Designing a minibinder against a redoxin domain

The target is a redoxin domain-containing protein from Alphaproteobacteria, possibly one domain of a longer chain. Its binding site spans helices and loops, where charged and polar side chains surround a proline and a phenylalanine.

Target sequence: MPALKPGQPLPRITLDMVDGGDLELGLATGQWQMLVVYRGRHCPRCKTYLSKLDRMQDAFAERGVRVVIASADPLVKAQADVAEFGWTLPCAYGLSEADMAALGLYISDPSSPQETDRRFAEPGLYVTNAEDQLHVVGLSNAASCRPDLDVVLDGIRGIQTKNLPVRGTVQ

The starting minibinder, 76 residues long: GNLETYRAMNQDEKFEYEVLLLWYRRLRASRDANKAIAAQDGGQRAQAEAQVGEDEWIMGETMDEIELLFDRVRRR

In silico complex, binder last:
Amino acid sequence: MPALKPGQPLPRITLDMVDGGDLELGLATGQWQMLVVYRGRHCPRCKTYLSKLDRMQDAFAERGVRVVIASADPLVKAQADVAEFGWTLPCAYGLSEADMAALGLYISDPSSPQETDRRFAEPGLYVTNAEDQLHVVGLSNAASCRPDLDVVLDGIRGIQTKNLPVRGTVQ
Amino acid sequence: GNLETYRAMNQDEKFEYEVLLLWYRRLRASRDANKAIAAQDGGQRAQAEAQVGEDEWIMGETMDEIELLFDRVRRR
Repeated sequence: MPALKPGQPLPRITLDMVDGGDLELGLATGQWQMLVVYRGRHCPRCKTYLSKLDRMQDAFAERGVRVVIASADPLVKAQADVAEFGWTLPCAYGLSEADMAALGLYISDPSSPQETDRRFAEPGLYVTNAEDQLHVVGLSNAASCRPDLDVVLDGIRGIQTKNLPVRGTVQ
Repeated sequence: GNLETYRAMNQDEKFEYEVLLLWYRRLRASRDANKAIAAQDGGQRAQAEAQVGEDEWIMGETMDEIELLFDRVRRR
């Protein structure tokens, strides 16, 4: 499988949503999208990052960007997080290891059974334009190293306003 | 002190702290409730003990994050 490539669509992946719908990646929808993959319920830094993201949804929507989050967690854990933090973010769950690999994510084993019951993705952030061209990719192997959301928002504003080309396209 | 450190936080730091503290308190409530269930003579003991373990794991990680935030603010 080729590495994740800016300028190309995301891989074709379908995930169930906490609210009962589907998330389909890899299809042009006519709308910009930001996908944020988080480590799971066991990650406190994810709670602060996603709670900030939840509060910023209107700012992204103002730029025509739909924000969605996803993890390898099962429904029960993802649903609990949404309920406990009052997130209105569209939240997908159940990323498979194949899905995580296709997205180019770093994958971790739990450090103990108490942490979580499965392999999980380390953080990823993906911004696709209306044609599903990947413009921004931010991958990390650490919960402490994630893109600054205000800077990402400003970056998207700049790309749209100046019609900036996709960068990082050399194979 | 902790109050002085909180008062020195900027708005983003206060938001981060409040999210972590809320989460810690909810985990503690869950942990305490499941400890009570585990102490009873019932069919849910093993499940409750597993939930206590999970809650305590995340509580520890959450407290570590709170302490790191305090340290960052104090060093500033």

The binder's second helix lays Phe15, Val19, Leu20 and Trp23 across a target surface that includes Pro44, Lys47, Thr48, Ser51 and Phe85. Its third helix meets target His42, Pro44 and Arg45, along with the loop bearing Gln114 and Glu115. All structures and binding changes here are computed predictions, not measurements. Each variant is built on the best design so far and compared with it.

1. What happens when L20V and E61V put a valine on each of these binder helices? Result: The variant is predicted to bind far worse and is dropped. Binder Leu20 and Glu61 both rest on target Pro44 beforehand, and the leucine also reaches Thr48. Valines may be too short to cover this patch, but the variant cannot be placed reliably, so its contacts are unknown.

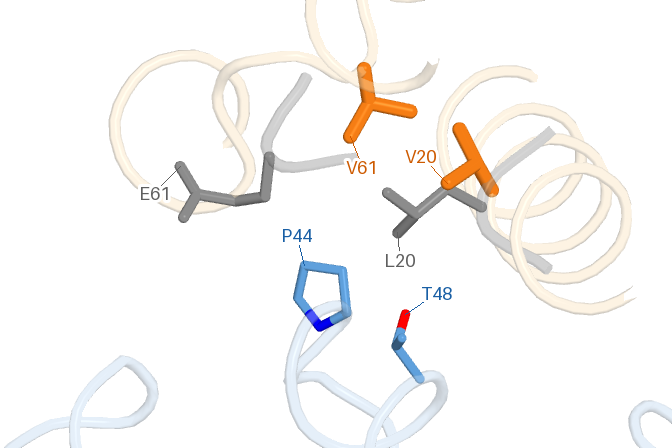
L20V and E61V beside target Pro44 and Thr48, with old side chains in gray, new ones in orange and target residues in blue. In every panel, a dashed line is a polar contact in that particular model; the text counts only contacts that most of the models share.

2. Suppose V19G removes a side chain while G53A adds a small one? Result: This pair is predicted to be severely damaging, and the starting design stays. Binder Val19 normally nestles among target Lys47, Thr48, Ser51 and Phe85, whereas Gly53 only grazes target Gln114. No dependable complex emerges. Glycine at 19 probably costs both packing and helix stability, though the alanine could contribute too.

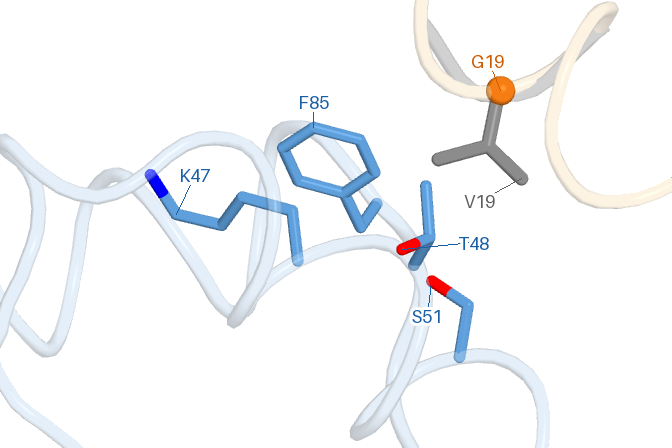
V19G with target Lys47, Thr48, Ser51 and Phe85.

3. How does W23Y, an exchange of aromatic rings on the second helix, fare? Result: It is predicted to bind better and becomes the best design so far. The tryptophan lies against target Arg41, Lys47, Glu84 and Phe85. Tyrosine keeps Lys47 and Phe85 and forms a hydrogen bond to the Arg41 backbone. A smaller ring with a polar tip seems to suit this partly polar surface.

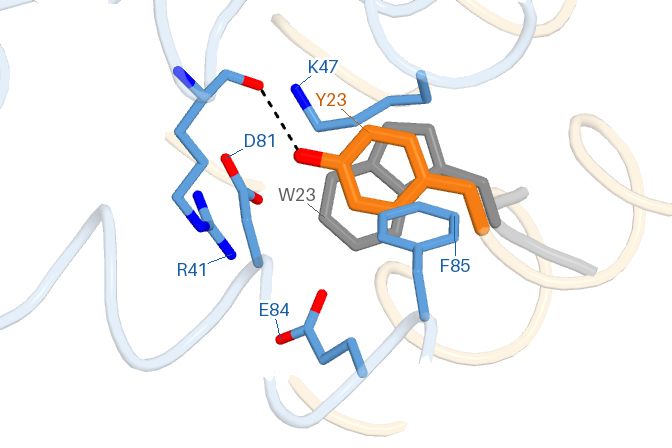
W23Y among target Arg41, Lys47, Asp81, Glu84 and Phe85.

4. With binder Tyr23 carried forward, what does L20I do? Result: Binding is predicted to be far worse, so leucine stays. Leucine touches target Pro44 and Thr48, while isoleucine touches only Thr48, and binder Arg72 now lies near the like-charged target Arg45. The two side chains are equal in size, which suggests that branching next to the backbone fits poorly here, as it may with valine.

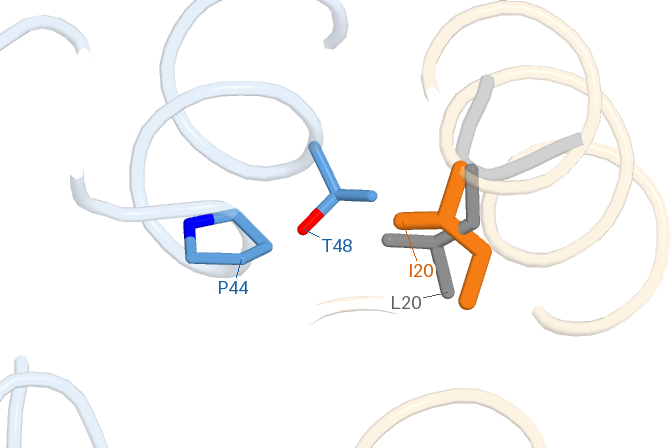
L20I next to target Pro44 and Thr48.

5. What follows when W57H and E65D shrink two side chains on the third helix? Result: The combination is predicted to be damaging and is set aside. Binder position 57 still meets target Gln114 and Glu115, and position 65 keeps its salt bridge to target Arg45. Binder Glu61 comes near target Glu115, a possible repulsion, but the largely preserved contacts offer no clear explanation.

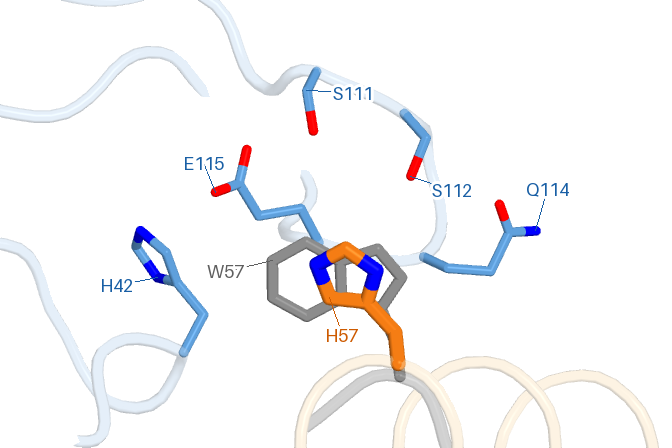
W57H with target His42, Ser111, Ser112, Gln114 and Glu115.

6. What about the neighboring mutations G53L and E54S? Result: They are predicted to be tolerated, with binding about level, and are not kept. Leucine, like glycine, only brushes target Gln114. Serine trades the glutamate's salt bridge with target Arg41 for a hydrogen bond to the Gln114 backbone, so gains and losses may cancel. The like-charge pairs seen in variants 4 and 5 appear here too, making them doubtful explanations for those losses.

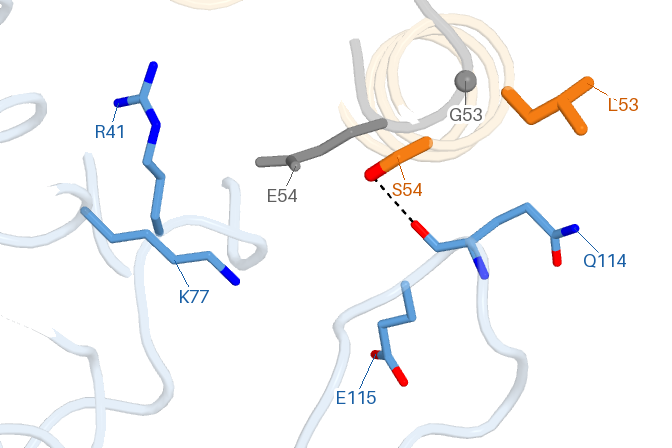
G53L and E54S near target Arg41, Lys77, Gln114 and Glu115.

7. How does the interface respond to the charge reversal E65R? Result: The variant is predicted to bind worse, and glutamate remains. Both side chains lie against target Arg45, but glutamate forms a salt bridge where arginine brings a second positive charge. Turning attraction into repulsion is the likely cause.

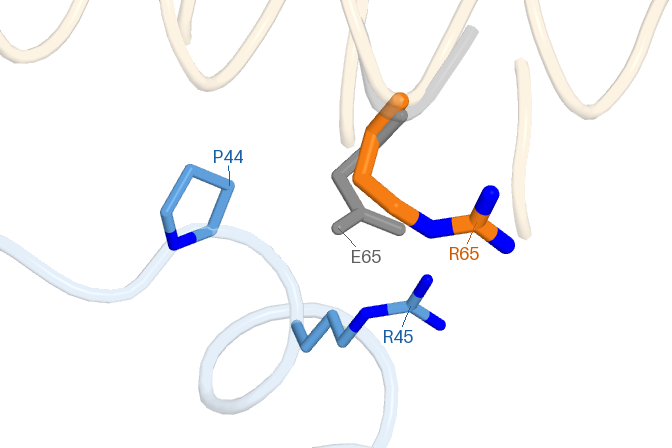
E65R beside target Pro44 and Arg45.

8. What if the second helix takes D12F and F15Y? Result: Together they are predicted to be highly damaging, and neither is retained. Binder Asp12 skims target Arg55, whereas Phe12 finds no lasting partner. Binder Phe15 covers target Ser51, Lys52 and Arg55, and Tyr15 loses Lys52. The added hydroxyl may disturb the ring's fit, but its effect cannot be separated from that of replacing the aspartate.

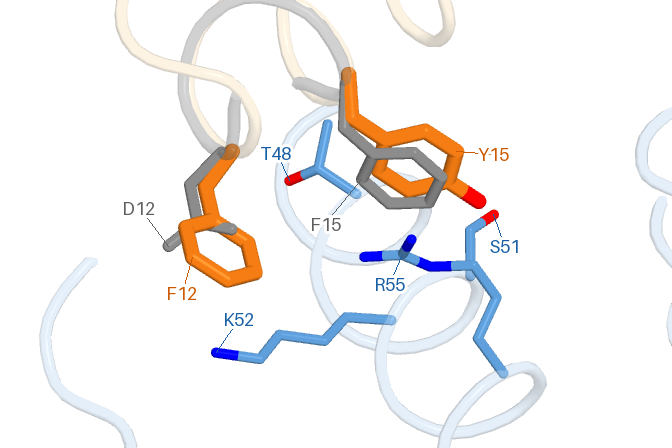
D12F and F15Y with target Thr48, Ser51, Lys52 and Arg55.

9. What difference does the extra carbon of V19L make? Result: Predicted binding is about the same, so valine stays. Valine contacts target Lys47, Thr48 and Phe85, while leucine keeps only Phe85. Binder Tyr23 moves its hydrogen bond from target Arg41 to Lys47 and gains Glu84, and binder Leu20 leaves target Pro44. The rearrangement appears to compensate, suggesting that none of these lost contacts is indispensable.

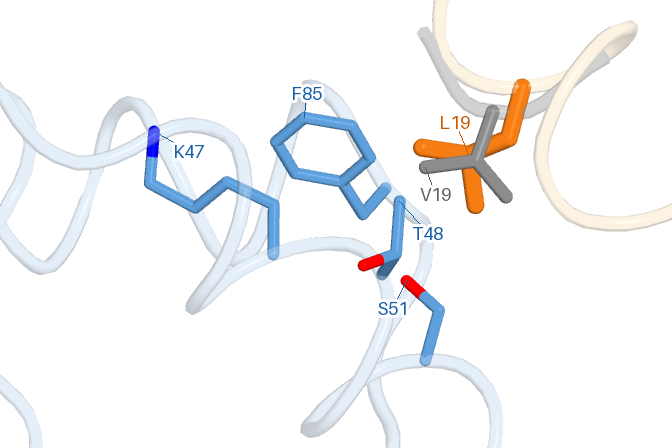
V19L among target Lys47, Thr48, Ser51 and Phe85.

10. Where do E54D and E61M, replacing two glutamates of the third helix, lead? Result: The design is predicted to bind far worse and is discarded. Beforehand, binder Glu54 pairs with target Arg41 and binder Glu61 leans on target Pro44. Afterward the binding arrangement is too uncertain to interpret. Variant 1 also alters Glu61, which casts suspicion on that change, but neither variant isolates it.

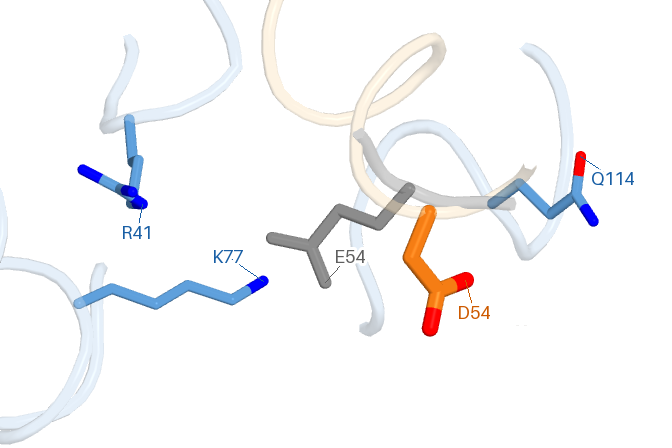
E54D near target Arg41, Lys77 and Gln114.

11. What does G53T do on its own? Result: It is predicted to be damaging, so glycine is kept. Either residue makes only glancing contact with target Gln114, leaving the loss unexplained by contacts. Threonine's modest helix propensity is one possibility. Bulk alone seems less likely, since leucine is tolerated here alongside E54S.

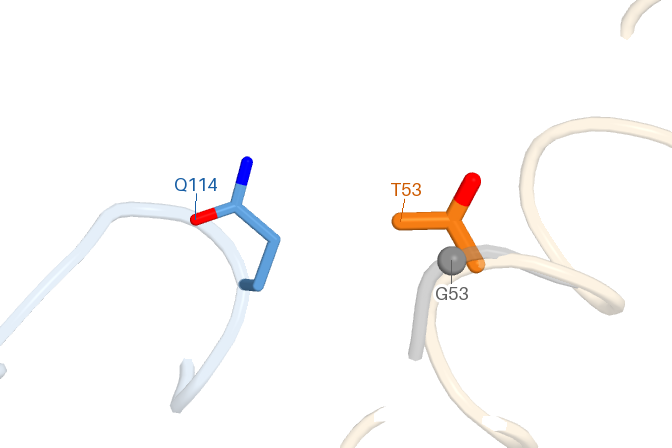
G53T beside target Gln114.

12. What comes of shrinking one side chain with F15V and enlarging another with I58W? Result: Far worse binding is predicted, and both mutations are dropped. In the best design so far, binder Phe15 spans target Ser51, Lys52 and Arg55, and binder Ile58 sits against target His42. The variant has no trustworthy placement. Valine could leave a gap, tryptophan could crowd the loop, or both.

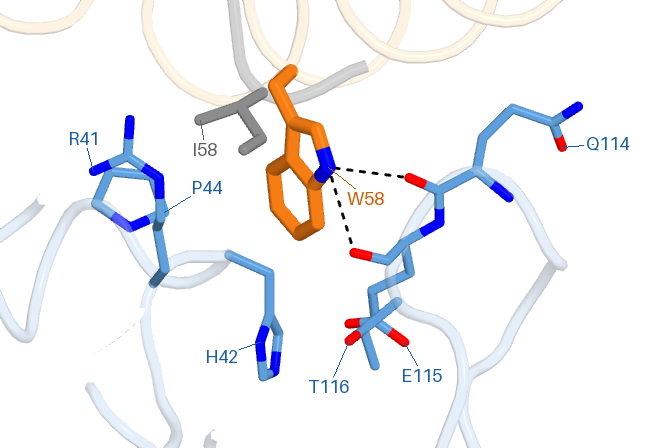
I58W with target Arg41, His42, Pro44, Gln114 and Glu115.

13. How do L20F and R26I on the second helix compare? Result: The pair is predicted to be advantageous and joins W23Y in the best design so far. Phenylalanine preserves leucine's contacts with target Pro44 and Thr48. Isoleucine stays against target Glu84 without arginine's hydrogen bond to its backbone, and binder Tyr23 adds packing against target Arg41. Aromatic rings often stack well on proline, but either mutation could supply the gain.

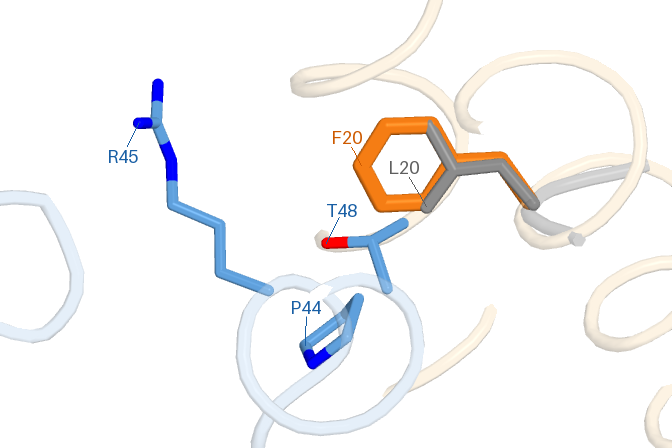
L20F beside target Pro44, Arg45 and Thr48.

14. On this new background, what is the effect of E54S with W57Y? Result: They are predicted to be tolerated, with no clear gain, and are not adopted. Serine keeps glutamate's contact with target Gln114 and adds a hydrogen bond to its backbone. Tyrosine retains target Gln114 and Glu115, loses His42 and hydrogen-bonds to Ser111. These bonds may just offset lost packing, including that of binder Glu61 on target Pro44.

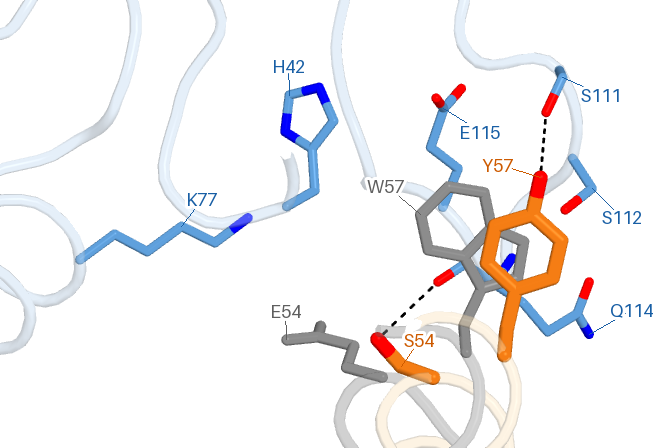
E54S and W57Y with target His42, Lys77, Ser111, Gln114 and Glu115.

15. And if W57Y is paired with E49D instead? Result: Predicted binding is essentially unchanged, and the best design so far stands. Binder position 49 has no persistent contact with the target as either acid. Binder Tyr57 again exchanges target His42 for a hydrogen bond to Ser111, suggesting that either large aromatic can serve against this loop.

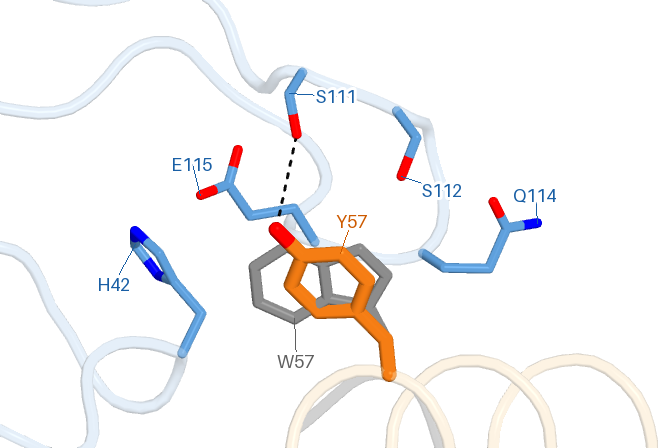
W57Y near target His42, Ser111, Ser112, Gln114 and Glu115.

16. What happens when F15T and V19S bring small polar groups to the second helix? Result: The change is predicted to be strongly damaging and is rejected. Where phenylalanine and valine pack against the target, threonine hardly reaches target Arg55 and serine only skims Thr48 and Phe85. Binder Leu22 also loses target Phe85, and binder Tyr23 its packing on target Arg41. This face probably needs nonpolar bulk.

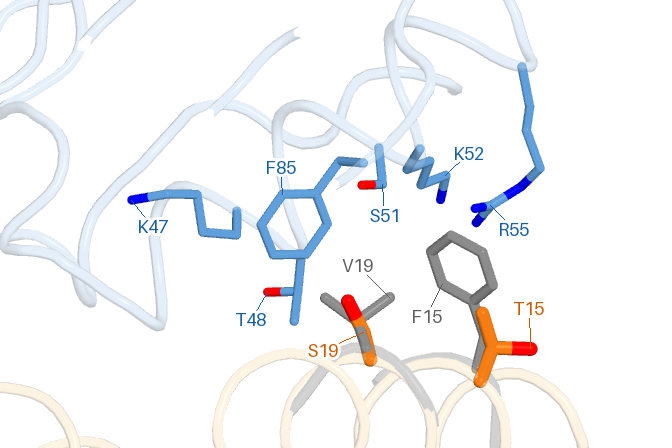
F15T and V19S with target Lys47, Thr48, Ser51, Lys52, Arg55 and Phe85.

17. What if E16D shortens an acid while Y23W restores the original ring? Result: The variant is predicted to bind far worse and is not kept. Beforehand, binder Glu16 touches target Thr48, and binder Tyr23 engages target Arg41, Lys47 and Phe85. No reliable arrangement shows what replaces these contacts. A cost from losing tyrosine would agree with variant 3, though the aspartate may share the blame.

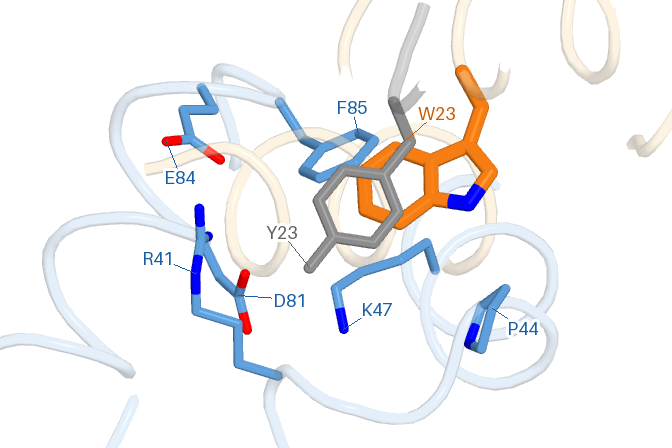
Y23W, overlaid on the earlier design's pose, with target Arg41, Pro44, Lys47, Asp81, Glu84 and Phe85.

The best design overall is variant 13, carrying L20F, W23Y and R26I. It is predicted to bind far better than the start, with a confidently modelled interface.

Final sequence: GNLETYRAMNQDEKFEYEVFLLYYRILRASRDANKAIAAQDGGQRAQAEAQVGEDEWIMGETMDEIELLFDRVRRR

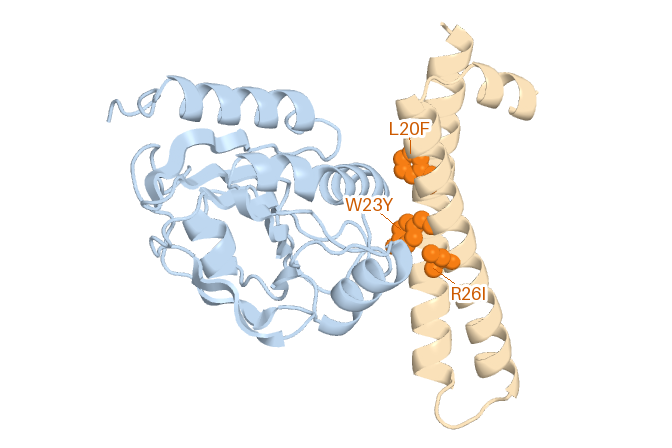
The whole final complex, with the target in pale blue, the binder in pale orange and the L20F, W23Y and R26I side chains as orange spheres.

What, then, does this target want? On the binder's second helix, the predictions favor substantial side chains: phenylalanine at 15 against target Ser51, Lys52 and Arg55, valine or leucine at 19 against target Phe85, and tyrosine at 23, combining packing with a hydrogen bond. Over target Pro44 and Thr48, binder position 20 does well with leucine, and better with phenylalanine when Ile26 accompanies it.

On the third helix, they favor an acid at 65 opposite target Arg45 and tryptophan or tyrosine at 57 against the target's Gln114 loop. Binder Glu16, Ile58 and Glu61 are prudent to keep, although each is changed only alongside another mutation. Binder position 54 accepts serine in the pairs tested.

The predictions argue against small residues at binder positions 15 and 19, isoleucine and perhaps valine at 20, threonine at 53 and a positive charge at 65. Despite the site's many charges, modelled binding seems to depend heavily on side-chain shape, and an added hydrogen bond does not guarantee a gain.